# Minibinder mutations against a blue copper domain protein

The target was a blue (type 1) copper domain-containing protein from Actinomycetota, possibly a single domain of it.

Target sequence: MGSMKGDVMGKLASEADADRTIKVVMLDELAFDPAELEVAEGDVVIFEVVNEGKARHEFILGDENYQDMHEGDMADGGHGAEMDNGLSLGPGESGSLSWGFDEAGEVLYECHEPGHYEGGMVGAIDVG

Starting binder sequence: DILKKEKEFLSEELDKNLRSVIEKNAGKSRREIVFLLAEELKKFLEKFKKENGFDDESLTDYLYRRGLRRAHRLLIAYEAKVRAQQ

Here is the predicted structure of the unmutated complex.
């Protein structure tokens, strides 16, 4: 049994403290646009996320262990839609998430609707 | 024991096979490459199961998930390398 503990790699932050606003589009081809981002350690980012597809998609922030744990939870019947570190958006919906990146490293954003992670719906943030 | 199986499964051989899929299919969409990576992973996993003499569904599912994570990381690393060469 390896470490199963996940880390969301940051925390909710106020929009008033934001350094940047980044638009992320979620697509039915099971992709995020953009799929790669760079931010600075200490940045507060407003993510403006748009689901341009016809399926529900998620934008969930966290490290590999967190994402693996969430994938498992979704396979076991899911858990509540509200999470501090992410958004779940229906077709054509938009939402925003203000996030403070307080640790250097890699933070992933992923969709765990059934089959979407397997289909490659993954993005990465280099926190430098 | 499951961690030991995982380390054996996530081998240099698996990495080479997955990288080969990525490199041979450069230029295709990300989704097409991910599909091909999943197919290669399934083939490798079936071989691994035969070589290690197990058919446990829970362990199979676990190894598949871990292999898929590895495949995604290799693809992200490849994409980053390509972007750095612009």
């Amino acid at each position: 049994m390896g470490s199963m503990k996940g880390d969301v790699m940051g925390k909710l932050a106020s929009e008033a403290d934001a350094d940047r606003t980044i638009k992320v589009v979620m697509l039915d081809e099971l992709a995020f646009d953009p799929a790669e981002l760079e931010v600075a350690e200490g940045d507060v980012v407003i993510f403006e996320v748009v689901n341009e597809g016809k399926a529900r998609h998620e934008f969930i922030l966290g490290d590999e262990n967190y994402q693996d744990m969430h994938e498992g939870d979704m396979a076991d019947g899911g858990h509540g839609a509200e999470m501090d570190n992410g958004l779940s958006l229906g077709p054509g919906e938009s939402g925003s998430l203000s996030w403070g990146f307080d640790e250097a490293g890699e933070v992933l954003y992923e969709c765990h609707e059934p089959g979407h992670y397997e289909g490659g719906m993954v993005g990465a943030i280099d926190v430098g | 024991d499951i961690l030991k199986k995982e380390k054996e499964f996530l081998s240099e051989e698996l990495d080479k096979n997955l990288r080969s899929v990525i490199e041979k299919n450069a230029g295709k969409s990300r989704r097409e490459i991910v599909f091909l990576l999943a197919e290669e992973l399934k083939k490798f996993l079936e071989k691994f199961k035969k070589e290690n003499g197990f058919d446990d569904e829970s362990l199979t599912d676990y190894l598949y998930r871990r292999g898929l994570r590895r495949a995604h990381r290799l693809l992200i690393a490849y994409e980053a390398k390509v972007r750095a060469q612009q």

All structures and binding outcomes here came from computation, and none was measured in an experiment.

## Design 1: R73F

R73F was predicted to leave binding about the same. In the binder's fourth helix, R73 had formed salt bridges with target E64 and E106, whereas phenylalanine lay against target strand residues L108, V122 and A124. Nonpolar packing may have made up for the lost charge pairs. The starting design remained the reference.

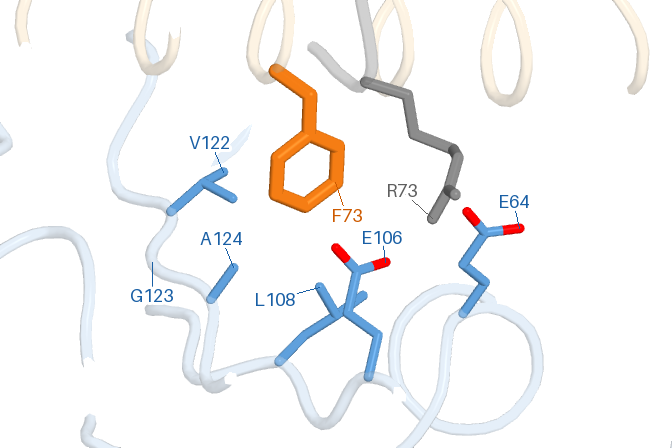
R73F with target E64, E106, L108, V122 and A124; the old side chain is gray, the new one orange and the target's residues blue. These views use one predicted model apiece and draw its polar contacts as dashes; the text counts only contacts that most of the models share.

## Design 2: A77K

The predicted effect of A77K was positive. The alanine, further along helix 4, had made no lasting contact, and the lysine only grazed target E36. Binder I76 picked up target G123, while binder R73 lost its salt bridge to target E64. A positive charge near a glutamate is plausible chemistry, but so faint a contact did not clearly explain the gain. This design became the reference.

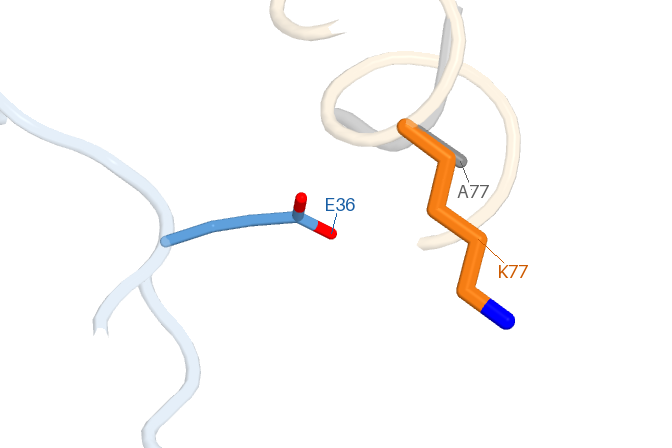
A77K beside target E36, with the old binder laid onto the new pose.

## Design 3: R30F

Computed binding went down sharply with R30F. From helix 3, the reference's R30 hydrogen-bonded to the backbone of target L30 and G120 and rested against target A31. The variant could not be placed reliably on the target. A phenyl ring has no hydrogen-bond donors, so the loss of those backbone links was a likely cause. The mutation was dropped.

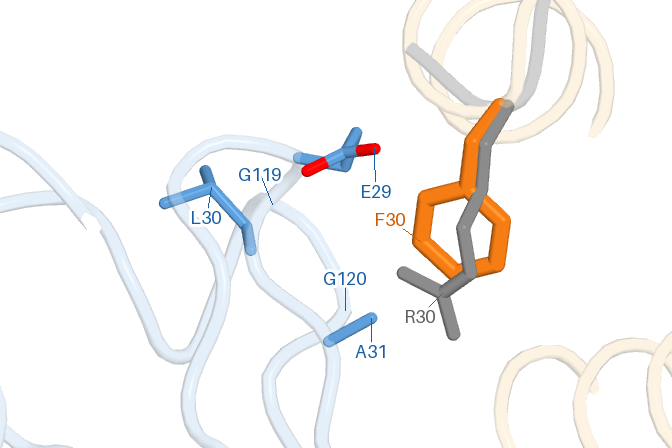
R30F near target L30, A31 and G120.

## Design 4: R69K

R69K was predicted to weaken binding. R69, in helix 4, lay against target E64 and Y117 and formed salt bridges with target D68 and E110. With lysine, the binding mode became uncertain. The charge was preserved, which suggested that arginine's longer reach and broad guanidinium group mattered for engaging several carboxylates at once. The reference kept R69.

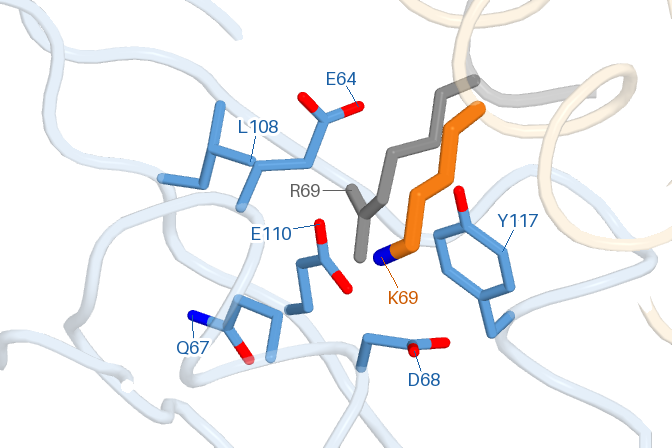
R69K among target E64, D68, E110 and Y117.

## Design 5: Y64R

The Y64R design was expected to be a much weaker binder. Binder Y64, in helix 4, only brushed target E118 in the reference, and the arginine variant gave no trustworthy complex. That marginal contact did not account for so large a loss, although the ring might have supported the binder's own fold. Tyrosine was retained.

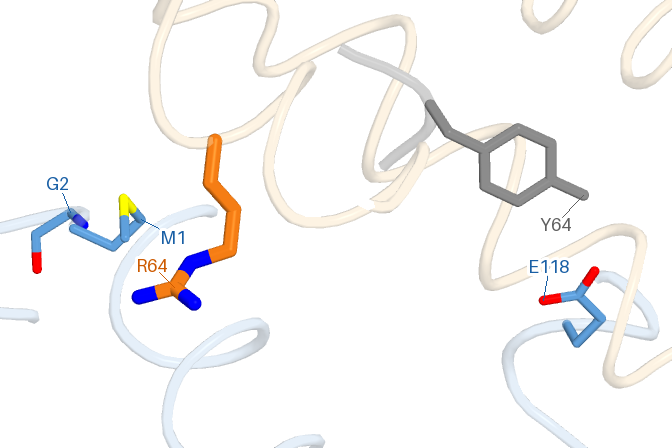
Y64R near target M1 and E118, with the variant laid onto the earlier design's pose.

## Design 6: R66N

R66N had a strongly negative predicted effect. In the reference, R66 of helix 4 formed a salt bridge with target E64, and with asparagine no dependable pose emerged. Being shorter and neutral, asparagine was probably unable to replace that charge pair. The reference was unchanged.

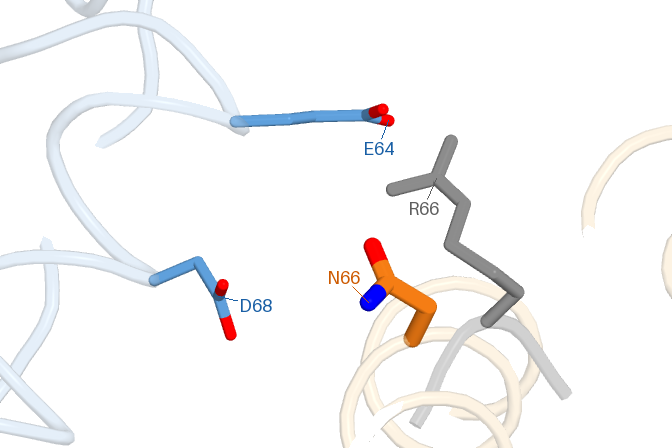
R66N with target E64 and D68.

## Design 7: R66A

With R66A, the binder was predicted to bind more weakly. The salt bridge to target E64 disappeared, and alanine made no persistent contact in its place. This again pointed to a need for a long, positive side chain, though the contacts did not show why alanine cost less than asparagine. R66 stayed.

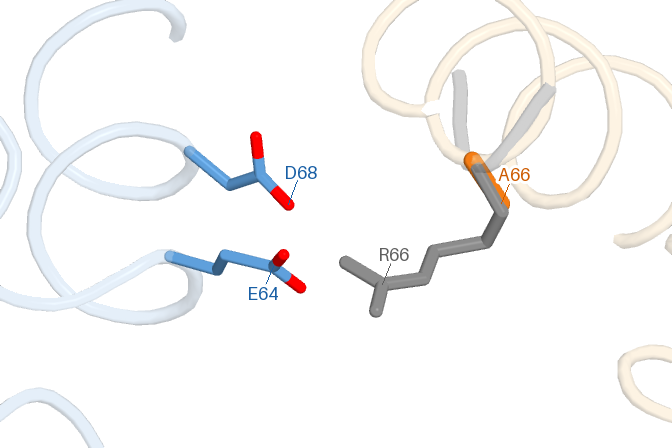
R66A with target E64 and D68.

## Design 8: H72F

Computed binding went up substantially with H72F. The histidine, in helix 4, had lain against target Y117, E118, G120 and V122 and hydrogen-bonded to the E118 backbone. Phenylalanine kept the packing with E118, G120 and V122 but gave up the hydrogen bond and the Y117 contact. A nonpolar ring probably suited the glycine and valine surface better, since it can be buried without stripping water from polar atoms.

Elsewhere, binder L3 met target M4 and binder R65 gained a backbone hydrogen bond with target Y117, while binder E6 came close to the like-charged target E64. This design, carrying A77K and H72F, became the reference.

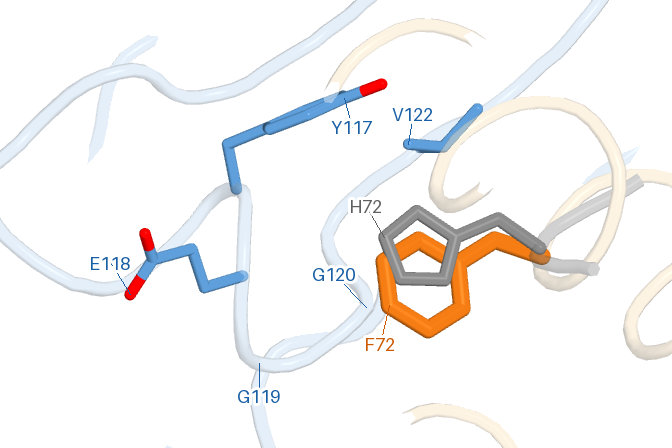
H72F with target Y117, E118, G120 and V122.

## Design 9: R69M

R69M was predicted to weaken binding greatly. In the updated reference, R69 formed salt bridges with target E64, D68 and E110, in addition to packing and a backbone hydrogen bond with target Y117. Methionine kept that hydrogen bond and lay against target E64, Q67, D68 and Y117, but could form no salt bridges.

Binder R65 and R73 gained charge pairs with target D68 and E64, respectively, while binder R66 lost target D68 and binder I76 lost target E36. The neighboring arginines apparently could not compensate for a neutral residue within the acidic cluster. The mutation was not kept.

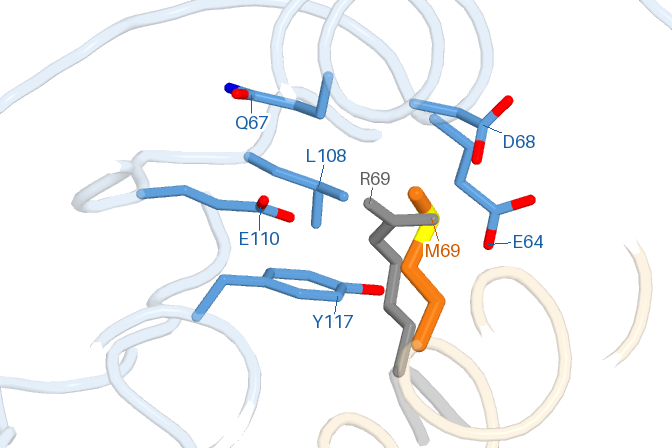
R69M among target E64, Q67, D68, E110 and Y117.

## Design 10: R66H

The R66H design was predicted to bind far more weakly. In this reference, R66 lay along target E64, paired with both E64 and D68, and hydrogen-bonded to target N65. Histidine retained only the packing against E64, and binder I2 lost touch with target M1. Shorter and mostly uncharged at neutral pH, histidine seemed a poor match for this acidic stretch. Arginine was retained.

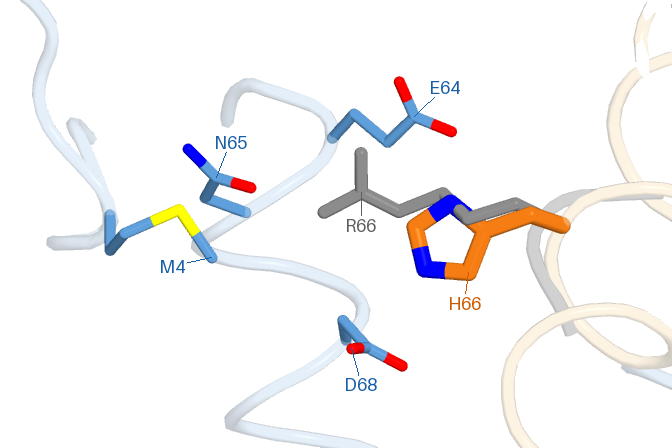
R66H with target E64, N65 and D68.

## Design 11: L68D

Computed binding fell steeply with L68D. Binder L68, in helix 4, had rested on target Y117 and E118, and the aspartate variant had no reliable pose. The mutation removed a nonpolar partner for the tyrosine and brought a negative charge to an already acidic surface, and either could have contributed. The reference kept its leucine.

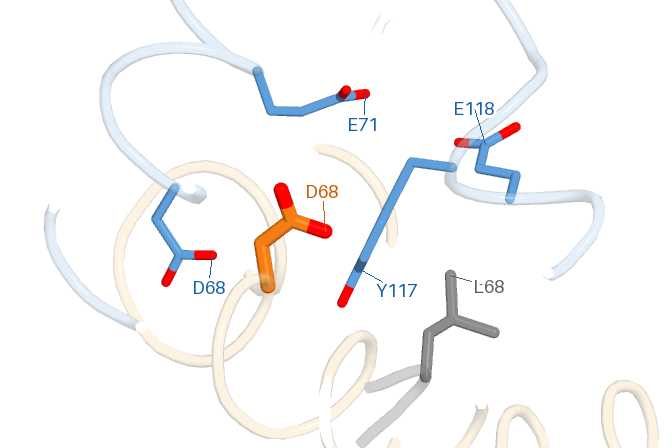
L68D near target Y117 and E118, with the variant laid onto the earlier design's pose.

## Design 12: R66V

For R66V, the predicted effect was large and negative. Where arginine had engaged target E64, N65 and D68, valine made only a glancing contact with D68. Like the earlier replacements here, it lacked arginine's combination of reach and charge, the likeliest reason for the loss. It was not carried forward.

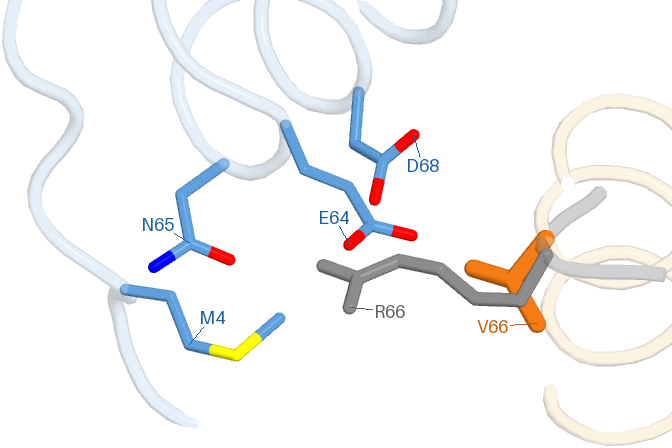
R66V with target E64, N65 and D68.

## Design 13: R69Y

R69Y was expected to give a much weaker binder. Tyrosine kept the packing with target E64 and L108 and the backbone hydrogen bond with target Y117, and added a hydrogen bond to target E106. However, arginine's salt bridges to target E64, D68 and E110 were gone.

Binder R65 took over target D68 from binder R66, and binder I2 lost target M1. Bulk and a neutral hydrogen bond appeared to be no substitute for the guanidinium group, and the reference stood.

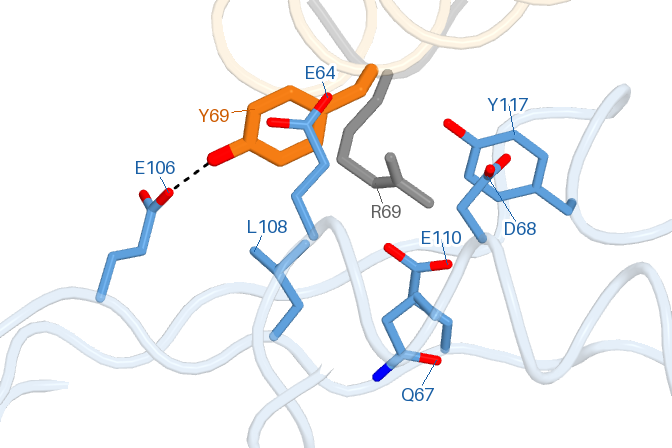
R69Y among target E64, D68, E106, L108, E110 and Y117.

## Design 14: F72P

F72P was predicted to weaken binding severely. Proline touched target Y117 and E118 but no longer covered target G120 and V122 as phenylalanine had, and the binder shifted. Binder R69 gained packing with target D68, and binder R70 and R73 met target E64, while binder L3 and R30 lost their packing with target M4 and A31, respectively.

Proline lacks both an aromatic ring and the backbone NH that a helix relies on, so lost coverage and a distorted helix 4 were both plausible causes. F72 stayed.

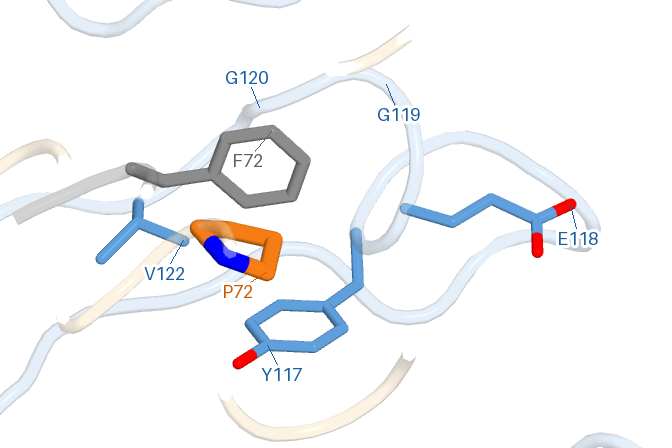
F72P with target Y117, E118, G120 and V122.

## Design 15: K77G

With K77G, the binder was predicted to bind more tightly. K77 had by now formed a salt bridge with target E36, which glycine only skimmed, so that charge pair was evidently dispensable. The contacts did not explain why lysine had improved on alanine and glycine then improved on lysine. This design became the reference, with F72 retained.

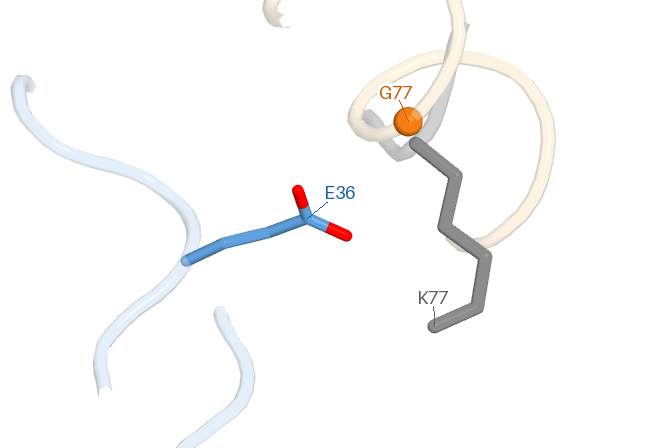
K77G beside target E36.

## Design 16: R30N

R30N sent computed binding far down. Binder R30 had still linked the backbone of target L30 and G120 and lain against target A31, whereas the variant's placement was uncertain. Asparagine can donate hydrogen bonds but was probably too short to span these sites. Together with R30F, this suggested a need for both length and donors. The mutation was discarded.

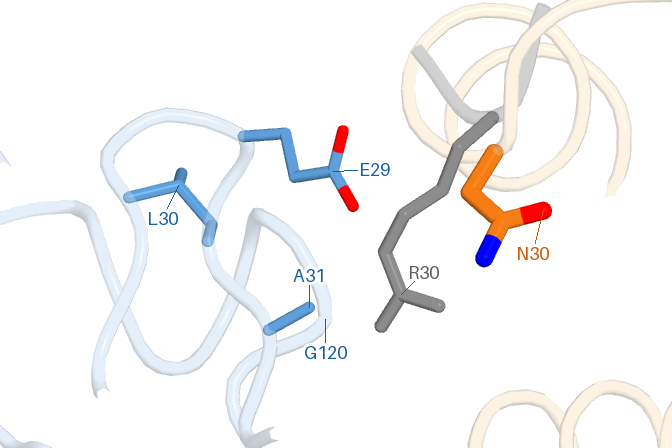
R30N near target L30, A31 and G120, with the variant laid onto the earlier design's pose.

## Design 17: R73E

The predicted effect of R73E was strongly negative. R73 had paired with target E106 and touched target A124, and glutamate left no convincing binding mode. Since phenylalanine had been tolerated here in the starting design, repulsion from E106 was a likelier cause than the lost salt bridge alone. The reference was unchanged.

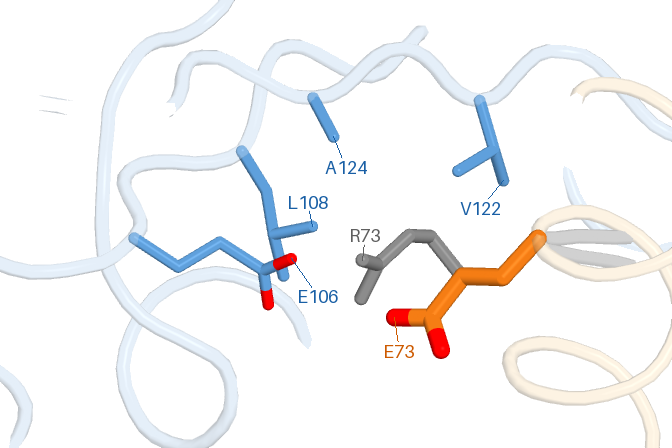
R73E near target E106, L108 and A124, with the variant laid onto the earlier design's pose.

## Design 18: R69K

On the reference carrying F72 and G77, R69K was predicted to bind much more weakly. Arginine had held salt bridges to target E64, D68 and E110 while lying against target L108 and Y117, and lysine again gave no reliable complex. Methionine and tyrosine had suggested that charge was needed, and lysine suggested that charge alone was not enough. R69 was kept.

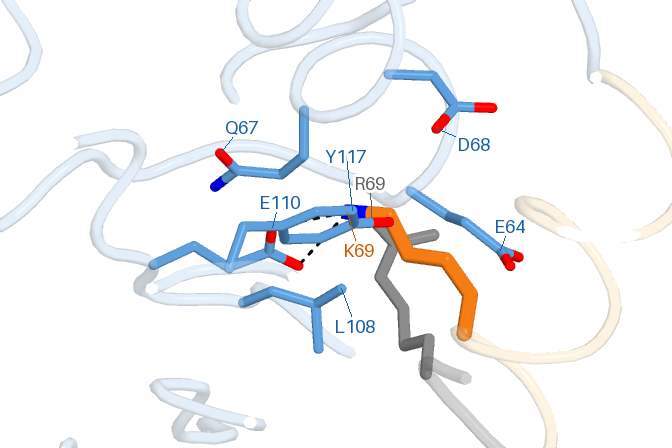
R69K among target E64, D68, L108, E110 and Y117.

## Final design and what the target favors

The best design overall was design 15, which differed from the start by H72F and A77G. It was predicted to bind much more tightly than the start, and its interface was modelled with confidence.

Final binder sequence: DILKKEKEFLSEELDKNLRSVIEKNAGKSRREIVFLLAEELKKFLEKFKKENGFDDESLTDYLYRRGLRRAFRLLIGYEAKVRAQQ

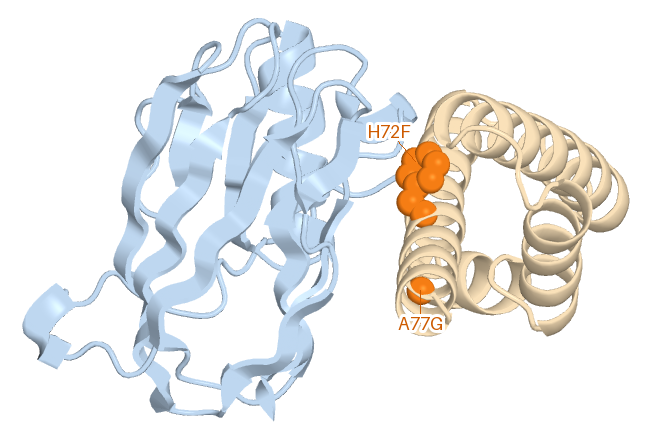
The whole final complex, with the target pale blue, the binder pale orange and the side chains that differ from the start as orange spheres.

The predictions favored an interface carried mainly by helix 4, with arginines facing the target's acidic residues. Binder R69 paired with target E64, D68 and E110, and binder R66 with target E64 and D68. From helix 3, binder R30 reached the backbone of target L30 and G120. Every replacement tried at these three positions lowered computed binding, including lysine at 69.

Beside the charged patch, the predictions favored nonpolar side chains: phenylalanine at binder position 72 over target G120 and V122, and leucine at 68 against target Y117. Binder position 73 accepted arginine or, in the starting design, phenylalanine. Tyrosine was preferred to arginine at binder position 64, and glycine did best at 77, both for unclear reasons. The predictions argued against acidic residues at binder positions 68 and 73, proline at 72, and shorter or neutral substitutes for R30, R66 and R69.